# Substitutions in a minibinder against a DUF1018 domain-containing protein

The target is a DUF1018 domain-containing protein from Epsilonproteobacteria.

Target sequence: MKKNNQALDKYSILIKQILALYYSGCYINNKELQKLAKNIGIETDLTDRETMFKKILTVAIKEQKEVKFFKEISKLLKQRFDEYAKLANDYPNSNQIIKEWMHKLKSTDLLIKQRVAQSLKGRYE

Starting binder: NEEDENVEPTAANSDLAPEQIVNLAKKIKAIEVAAGKLSKSDLRSRLEKARRQLLKLKKYASKDWKKWIDDLIQAIKEIIKKHQ

Modelled complex:
């Protein structure tokens, strides 16, 4: 119990920021989370995003796959960025809000890269 | 019911709303591109169906998604006006 909470705590800000993308238009839905987990060999049931994310990350930390997991998330964020760039072209009146979503994707991806770099320093991989 | 206001009783429905809104945005654009091949009645019917679905999704959408839904509804009105 105590050790599991400590393992997730170092990612708490990142977890919150990734989950909040949904509310700012840059969604990662629960089916996408299931696919990301499967890509790194983690099976999970479809439930709410927050529960799924925490369970997947807990397993990924135990199996030393958390860097792979965050890299899969980064790939998805880059795909979403391109999708929104196309939508901004299709809907010029919505350009401002879609560009704000795209900036949040970049900010979240930067935070992922910083946390991945910090994790690799501690492991000597 | 103890929680008459089940603000978001199932996460699955809430999780799919953004994808559904994006898919409707793509459909509206496809309808606009095809507008010259559609009767005015068919064009209006397809766009009004999309508007109704956007209004349903708006009830469960976050603040930023609500803003985008309003923009999409305005785009629907402009397409209808342009072709009627």

All structures and outcomes here are computed predictions, not measurements, and real binding may differ.

## Step 1: E19D

The reference, meaning the best design so far, is initially the starting binder. Its Glu19, in helix 1, rests against target Tyr27 and hydrogen-bonds to Asn29. Is the E19D variant expected to be a stronger binder?

Prediction: No, a weaker one, and it is dropped. Asp19 keeps the hydrogen bond but loses the packing and lies near the target's negative Glu32. The shorter side chain probably gives up useful contact while bringing like charges together.

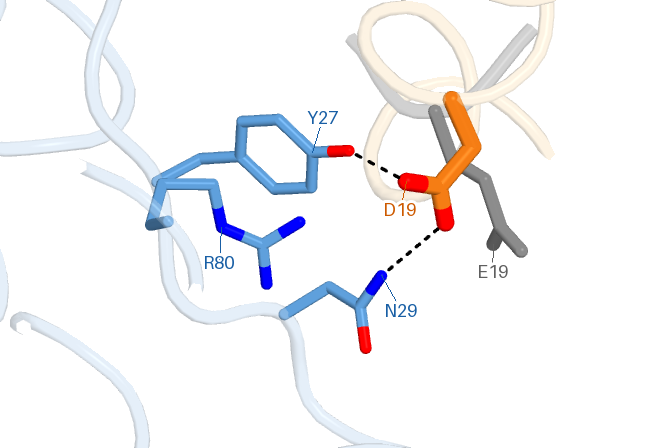
E19D near target Tyr27, Asn29 and Arg80, with the old side chain gray, the new one orange and target residues blue. Throughout, dashed lines are the polar contacts of just the one model drawn; some don't hold up in repeat predictions, and the text doesn't count them.

## Step 2: A17Q/W68L

Binder Ala17, in helix 1, only grazes target Tyr22. Trp68, in binder helix 3, lies against target Leu87, Ser94, Ile98 and Trp101 and hydrogen-bonds to Ser94. Does predicted binding get worse or better with A17Q/W68L?

Prediction: Better, most likely, and this becomes the reference. Gln17 remains marginal, Leu68 packs only against target Trp101, and binder Asp64 gains a hydrogen bond to that tryptophan. The smaller leucine may let the helix settle differently, but neither substitution can be credited alone.

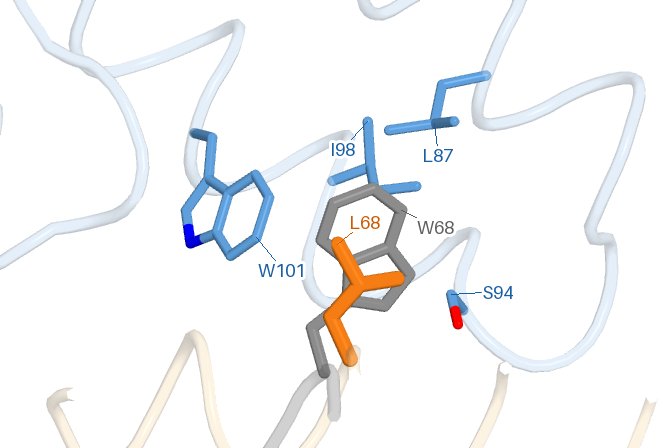
W68L beside target Leu87, Ser94, Ile98 and Trp101.

## Step 3: P18E/L68W

Binder Pro18, in helix 1, contacts target Tyr22 and Tyr27, while binder Leu68 meets target Trp101. Say we engineer in P18E/L68W. Gain, loss, or no real change in modelled binding?

Prediction: No real change, so the reference stays. Glu18 touches target Tyr27 and forms a salt bridge with Arg49, and the restored tryptophan reaches target Leu87 and Ile98 again. However, binder Ser14 and Asp64 lose their hydrogen bonds to target Tyr22 and Trp101, respectively. Gains and losses may cancel.

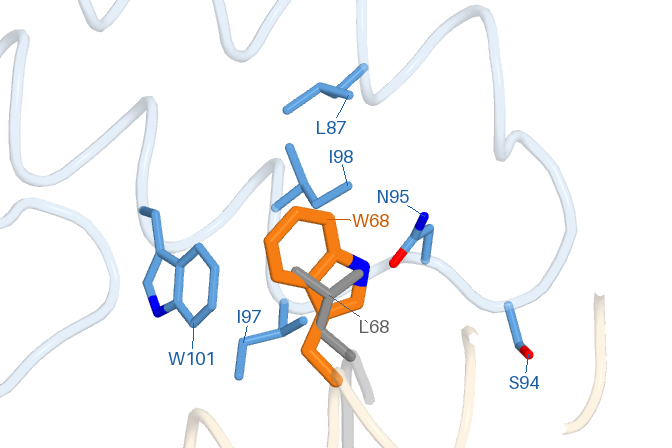
L68W among target residues including Leu87, Ile98 and Trp101.

## Step 4: L16Y

Binder Leu16, in helix 1, makes only glancing contact with target Asn30. Is the L16Y variant predicted to bind more strongly?

Prediction: No, it appears comparable, and leucine is retained. The new ring leans on target Tyr22, but this aromatic contact seems to add little.

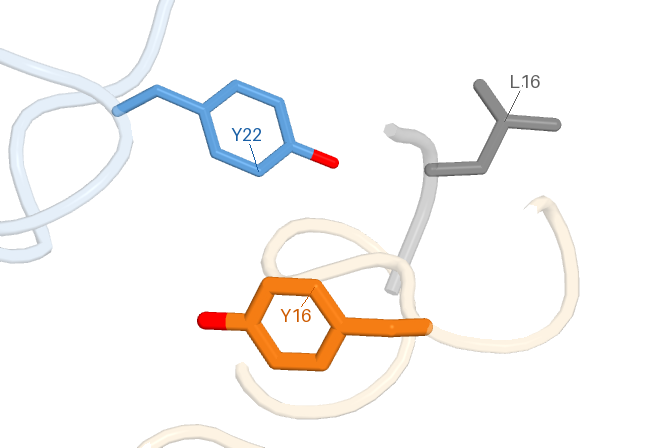
L16Y near target Tyr22, with the old binder overlaid on the new pose.

## Step 5: W65D/D71E/L72Y

In binder helix 3, Trp65 contacts target Gly25, Tyr27 and Trp101 and hydrogen-bonds to the Tyr22 backbone. Binder Asp71 hydrogen-bonds to target Ser94, and binder Leu72 touches target Tyr91. Is W65D/D71E/L72Y a stronger binder in the model?

Prediction: No, it binds about as well and is not kept. Asp65 scarcely reaches target Trp101, but Glu71 packs against target Tyr91 and Asn93 and hydrogen-bonds to Asn93 and Ser94. Tyr72 stays on target Tyr91. The binder shifts, exchanging several helix 1 contacts, and the new arrangement may offset the missing tryptophan.

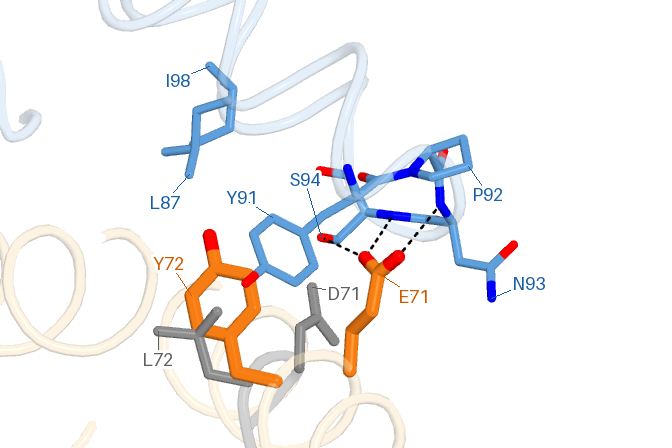
D71E/L72Y near target residues including Tyr91, Asn93 and Ser94.

## Step 6: Q17V

Binder Gln17 just brushes target Tyr22. Should we expect binding to get worse or better with Q17V?

Prediction: Better, most likely, and Val17 joins the reference. The valine has no consistent contact with the target, so the contacts do not explain the gain.

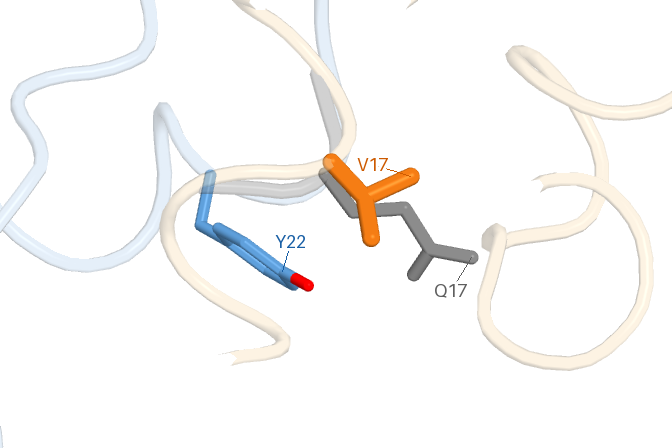
Q17V with target Tyr22.

## Step 7: P18E/D71L

Binder Pro18 now rests on target Tyr27, while binder Asp71 touches target Asn93 and hydrogen-bonds to Ser94. Say we introduce P18E/D71L. Gain, loss, or no real change in predicted binding?

Prediction: Gain, and both are carried forward. Glu18 keeps the ring contact and adds a salt bridge to target Arg49, while Leu71 trades the hydrogen bond for packing against target Ser94. Binder Asp15 gains a hydrogen bond to the target's Arg49 backbone, and binder Ile28 meets target Tyr91. A second acid near the arginine plausibly helps, though P18E brings no net gain alongside L68W in step 3.

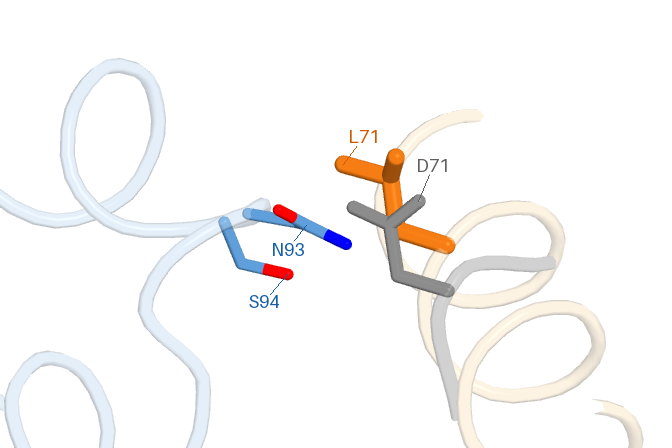
D71L beside target Asn93 and Ser94.

## Step 8: V22P/W65F

Binder Val22, in helix 1, touches target Glu83. Binder Trp65 spans target Gly25, Tyr27, Tyr84 and Trp101. Is V22P/W65F predicted to bind more strongly?

Prediction: No, it appears to bind far more weakly, and the reference stands. Pro22 only skims target Tyr27. Phe65 contacts target Ser24, Gly25 and Tyr27 but misses Tyr84 and Trp101, and binder Asp15 and Leu16 also lose contacts. Proline lacks the backbone NH that a helix uses and may distort helix 1, although its effect is not isolated.

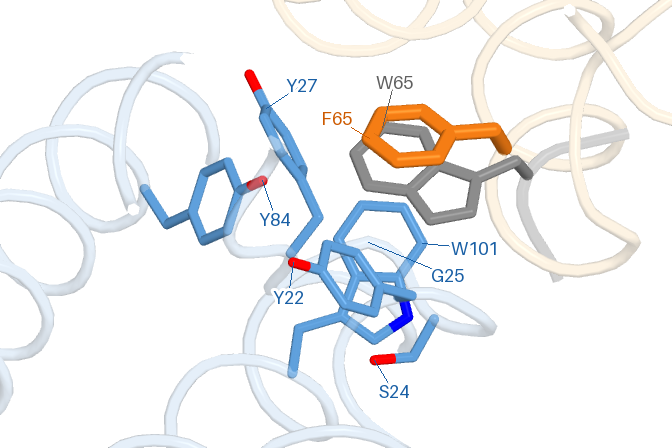
W65F among target residues including Gly25, Tyr27, Tyr84 and Trp101.

## Step 9: D15E/E19L/W65Y

Binder Asp15, in helix 1, nestles against target Asn29, Asn30 and Arg49, hydrogen-bonding to the backbones of the last two and forming a salt bridge with Arg49. Binder Glu19 engages target Tyr27 and Asn29, and binder Trp65 sits as in step 8. Is D15E/E19L/W65Y expected to be a stronger binder?

Prediction: No, a much weaker one, and it is discarded. Glu15 keeps the salt bridge without the backbone bonds, and Leu19 hardly reaches its partners. Tyr65 adds hydrogen bonds to target Gly25 and Tyr84, which apparently cannot repay the losses along helix 1.

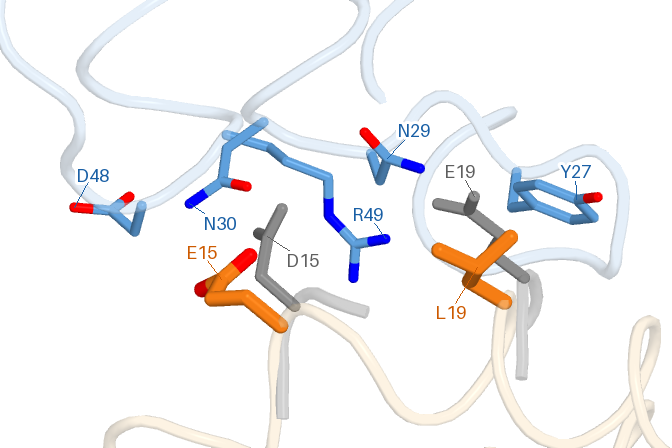
D15E/E19L near target Tyr27, Asn29, Asn30, Asp48 and Arg49.

## Step 10: V22G/K29V

Binder Val22 contacts target Glu83. Farther along helix 1, Lys29 lies against target Asp90 and hydrogen-bonds through its backbone to target Tyr91. Does modelled binding get worse or better with V22G/K29V?

Prediction: Much worse, most likely, so neither is kept. The binder cannot be placed reliably, leaving its new contacts unknown. Glycine and valine both favor helices less than lysine or alanine does, so a less stable helix 1 is one possibility.

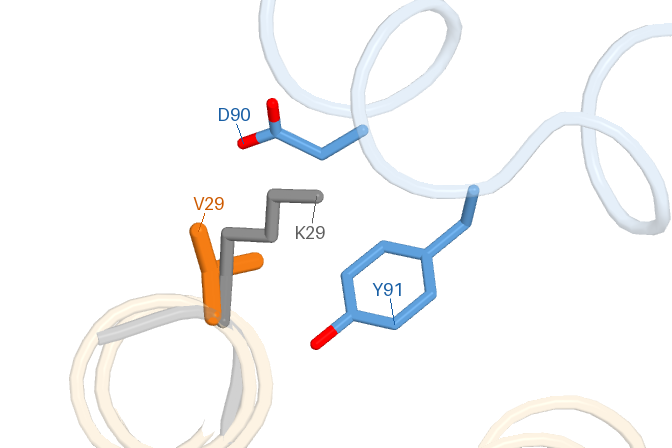
K29V overlaid on the reference pose, near target Asp90 and Tyr91.

## Step 11: E19A/A75M

Binder Glu19 engages target Tyr27 and Asn29, and Ala75, in binder helix 3, touches target Tyr91. Say we build E19A/A75M. Gain, loss, or no real change in computed binding?

Prediction: A large loss, leaving the reference unchanged. No dependable binding arrangement emerges. Alanine cannot supply glutamate's side-chain hydrogen bond, which fits the sensitivity of position 19 in step 1, but methionine may contribute too.

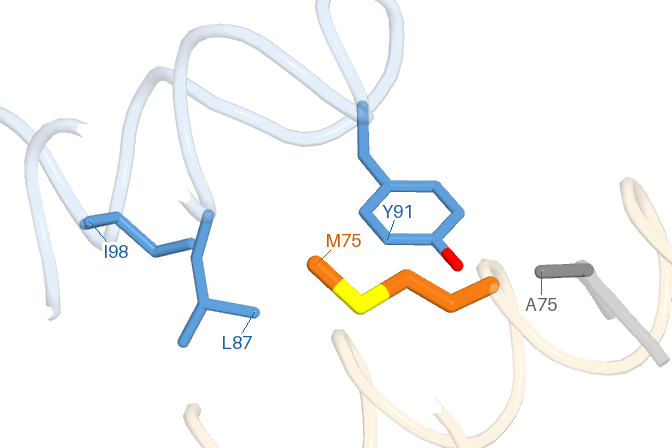
A75M with target Leu87, Tyr91 and Ile98.

## Step 12: D15H

Binder Asp15 pairs its charge with target Arg49 and hydrogen-bonds to the Asn30 and Arg49 backbones. Is D15H predicted to bind more strongly?

Prediction: No, it appears to bind more weakly, and aspartate stays. His15 lies against target Asp48 and Arg49, without the salt bridge or hydrogen bonds. This site probably prefers a compact, negative hydrogen-bond acceptor.

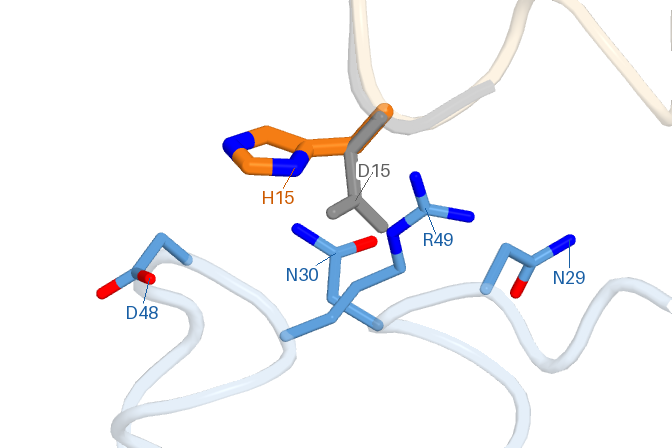
D15H beside target Asn29, Asn30, Asp48 and Arg49.

## Step 13: L16F/E78R

Binder Leu16 now sits against target Asn29 and Lys31, while Glu78, in binder helix 3, grazes target Asn93. Is L16F/E78R a stronger binder in the model?

Prediction: No, it is weaker and is set aside. Phe16 finds no steady partner, and Arg78 remains peripheral. Lost leucine packing is a plausible cause. Tyrosine is tolerated here in step 4, but in that reference leucine has little contact to lose.

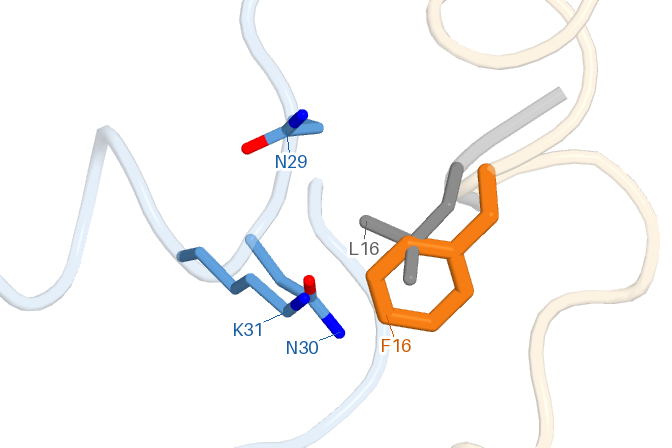
L16F near target Asn29, Asn30 and Lys31.

## Step 14: K26Y/A75I

Binder Lys26, in helix 1, lies against target Glu83 in a salt bridge, and binder Ala75 meets target Tyr91. Is binding expected to get worse or better with K26Y/A75I?

Prediction: Far worse, most likely, and the reference holds. The binder's position on the target becomes uncertain. Neutral tyrosine cannot replace the charge pair, which may explain the loss, though branched isoleucine could also fit poorly.

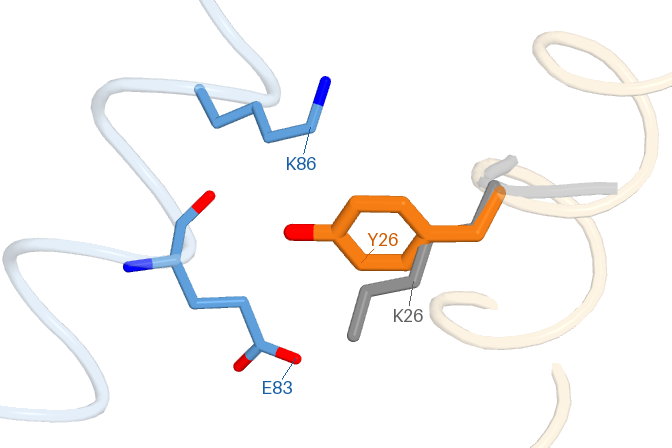
K26Y overlaid on the reference pose, near target Glu83 and Lys86.

## Step 15: E19Y/A25V

Binder Glu19 contacts target Tyr27 and Asn29. Ala25, also in binder helix 1, sits against target Tyr91 and hydrogen-bonds to it through the backbone. Say we make E19Y/A25V. Gain, loss, or no real change in predicted binding?

Prediction: A large loss, and both are dropped. No trustworthy complex is available to explain it. Removing Glu19 may again be costly, or valine may crowd the target tyrosine.

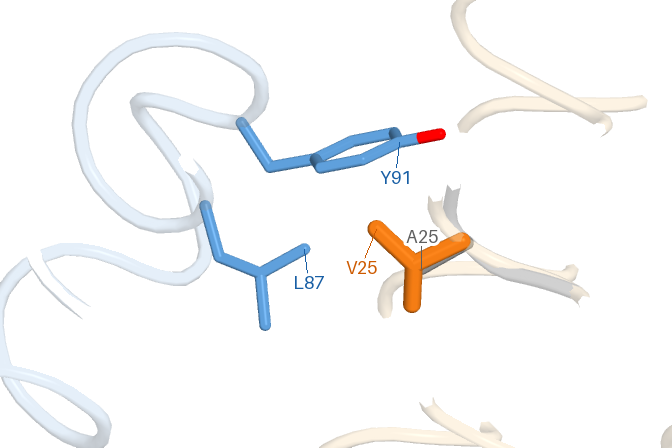
A25V overlaid on the reference pose, near target Leu87 and Tyr91.

## Step 16: S14D/D15E/E19R

In binder helix 1, Ser14 brushes target Arg49, Asp15 bonds to target Asn30 and Arg49, and Glu19 engages target Tyr27 and Asn29. Is S14D/D15E/E19R predicted to bind more strongly?

Prediction: No, it appears far weaker and is not adopted. The binder moves: Asp14 meets target Tyr27, Glu15 retains only target Asn29, and Arg19 pairs with target Glu83. Both binder salt bridges to target Arg49 disappear, and the new pairing seems a poor replacement for that network.

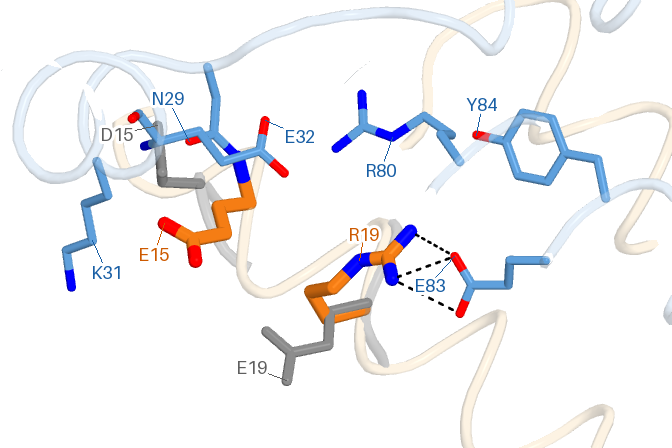
D15E/E19R near target residues including Asn29 and Glu83, with the old binder overlaid on the new pose.

## Step 17: D15W/L16M/L72A

Binder Asp15 holds its polar network around target Arg49, binder Leu16 touches target Asn29 and Lys31, and binder Leu72 rests on target Tyr91. Is D15W/L16M/L72A expected to be a stronger binder?

Prediction: No, a far weaker one, so the reference remains. Trp15 lies along target Asn29, Asn30 and Lys31 without the polar bonds, and Met16 makes no lasting contact. Ala72 scarcely reaches target Tyr91, which also loses contacts with binder Ile28 and Lys29. The damage is probably shared between the two regions.

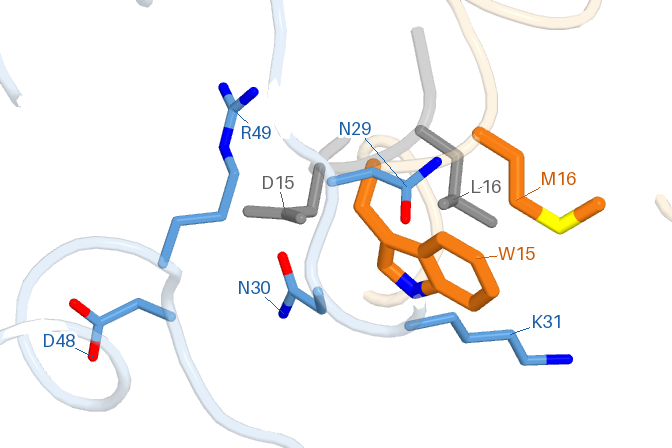
D15W/L16M beside target Asn29, Asn30, Lys31, Asp48 and Arg49.

## Step 18: L68T/L72F/A75Y

Binder Leu68 contacts target Trp101, and binder Leu72 and Ala75 both touch target Tyr91. Does predicted binding get worse or better with L68T/L72F/A75Y?

Prediction: Better, most likely, making this the reference. All three positions keep their partners. Binder Leu71 gains a backbone hydrogen bond to target Asn93, while binder Trp65 leaves target Tyr27. The two aromatic rings may cover target Tyr91 more fully, but the substitutions are not tested separately.

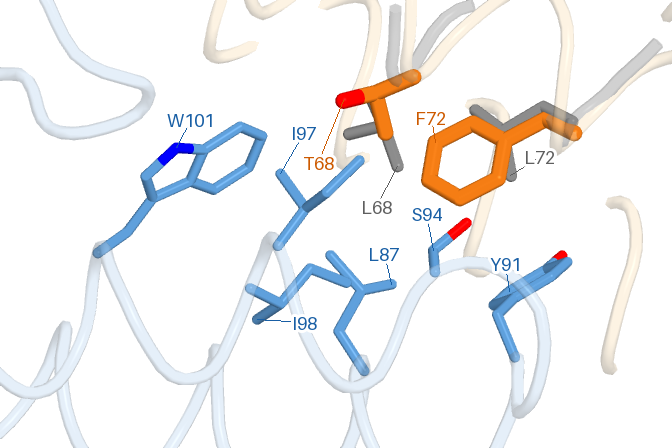
L68T/L72F among target residues including Tyr91, Ser94 and Trp101.

## The resulting design

The step 18 design is the best overall and is predicted to bind far better than the start. It carries A17V/P18E/W68T/D71L/L72F/A75Y.

Final binder: NEEDENVEPTAANSDLVEEQIVNLAKKIKAIEVAAGKLSKSDLRSRLEKARRQLLKLKKYASKDWKKTIDLFIQYIKEIIKKHQ

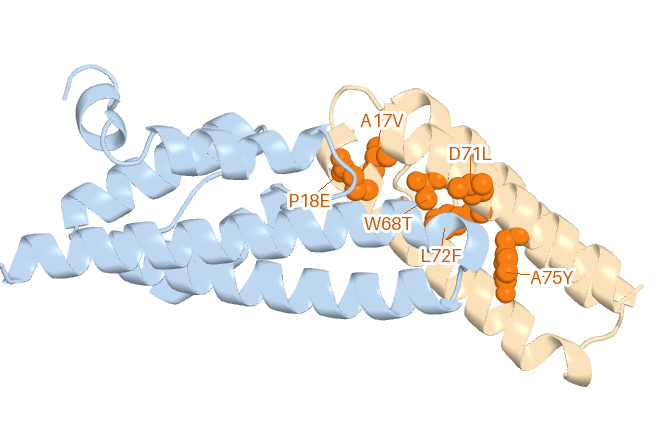
The final complex, with the target pale blue, the binder pale orange and side chains that differ from the start as orange spheres.

## What this target wants from a binder

On binder helix 1, the predictions favor acids of particular lengths: aspartate at 15 for target Asn30 and Arg49, and glutamate at 19 for target Tyr27 and Asn29. Single substitutions support both, as well as valine at 17, whose benefit is unexplained. Combined substitutions suggest glutamate at 18 for target Arg49, leucine at 16 for target Asn29 and Lys31, and valine at 22 with lysine at 26 for target Glu83.

Around target Tyr91, the favored design places binder Ala25 and Lys29 together with aromatic rings at 72 and 75, and Leu71 beside target Asn93 and Ser94. Binder Asp64, Trp65 and Thr68 meet target Trp101, although a large side chain at 68 appears unnecessary and Trp65 is replaceable in one shifted arrangement.

The predictions argue against replacing binder Asp15 or Glu19, even with the other acid. More tentatively, they disfavor proline or glycine at 22, extra bulk at 25, loss of the positive charge at 26 and a small side chain at 72.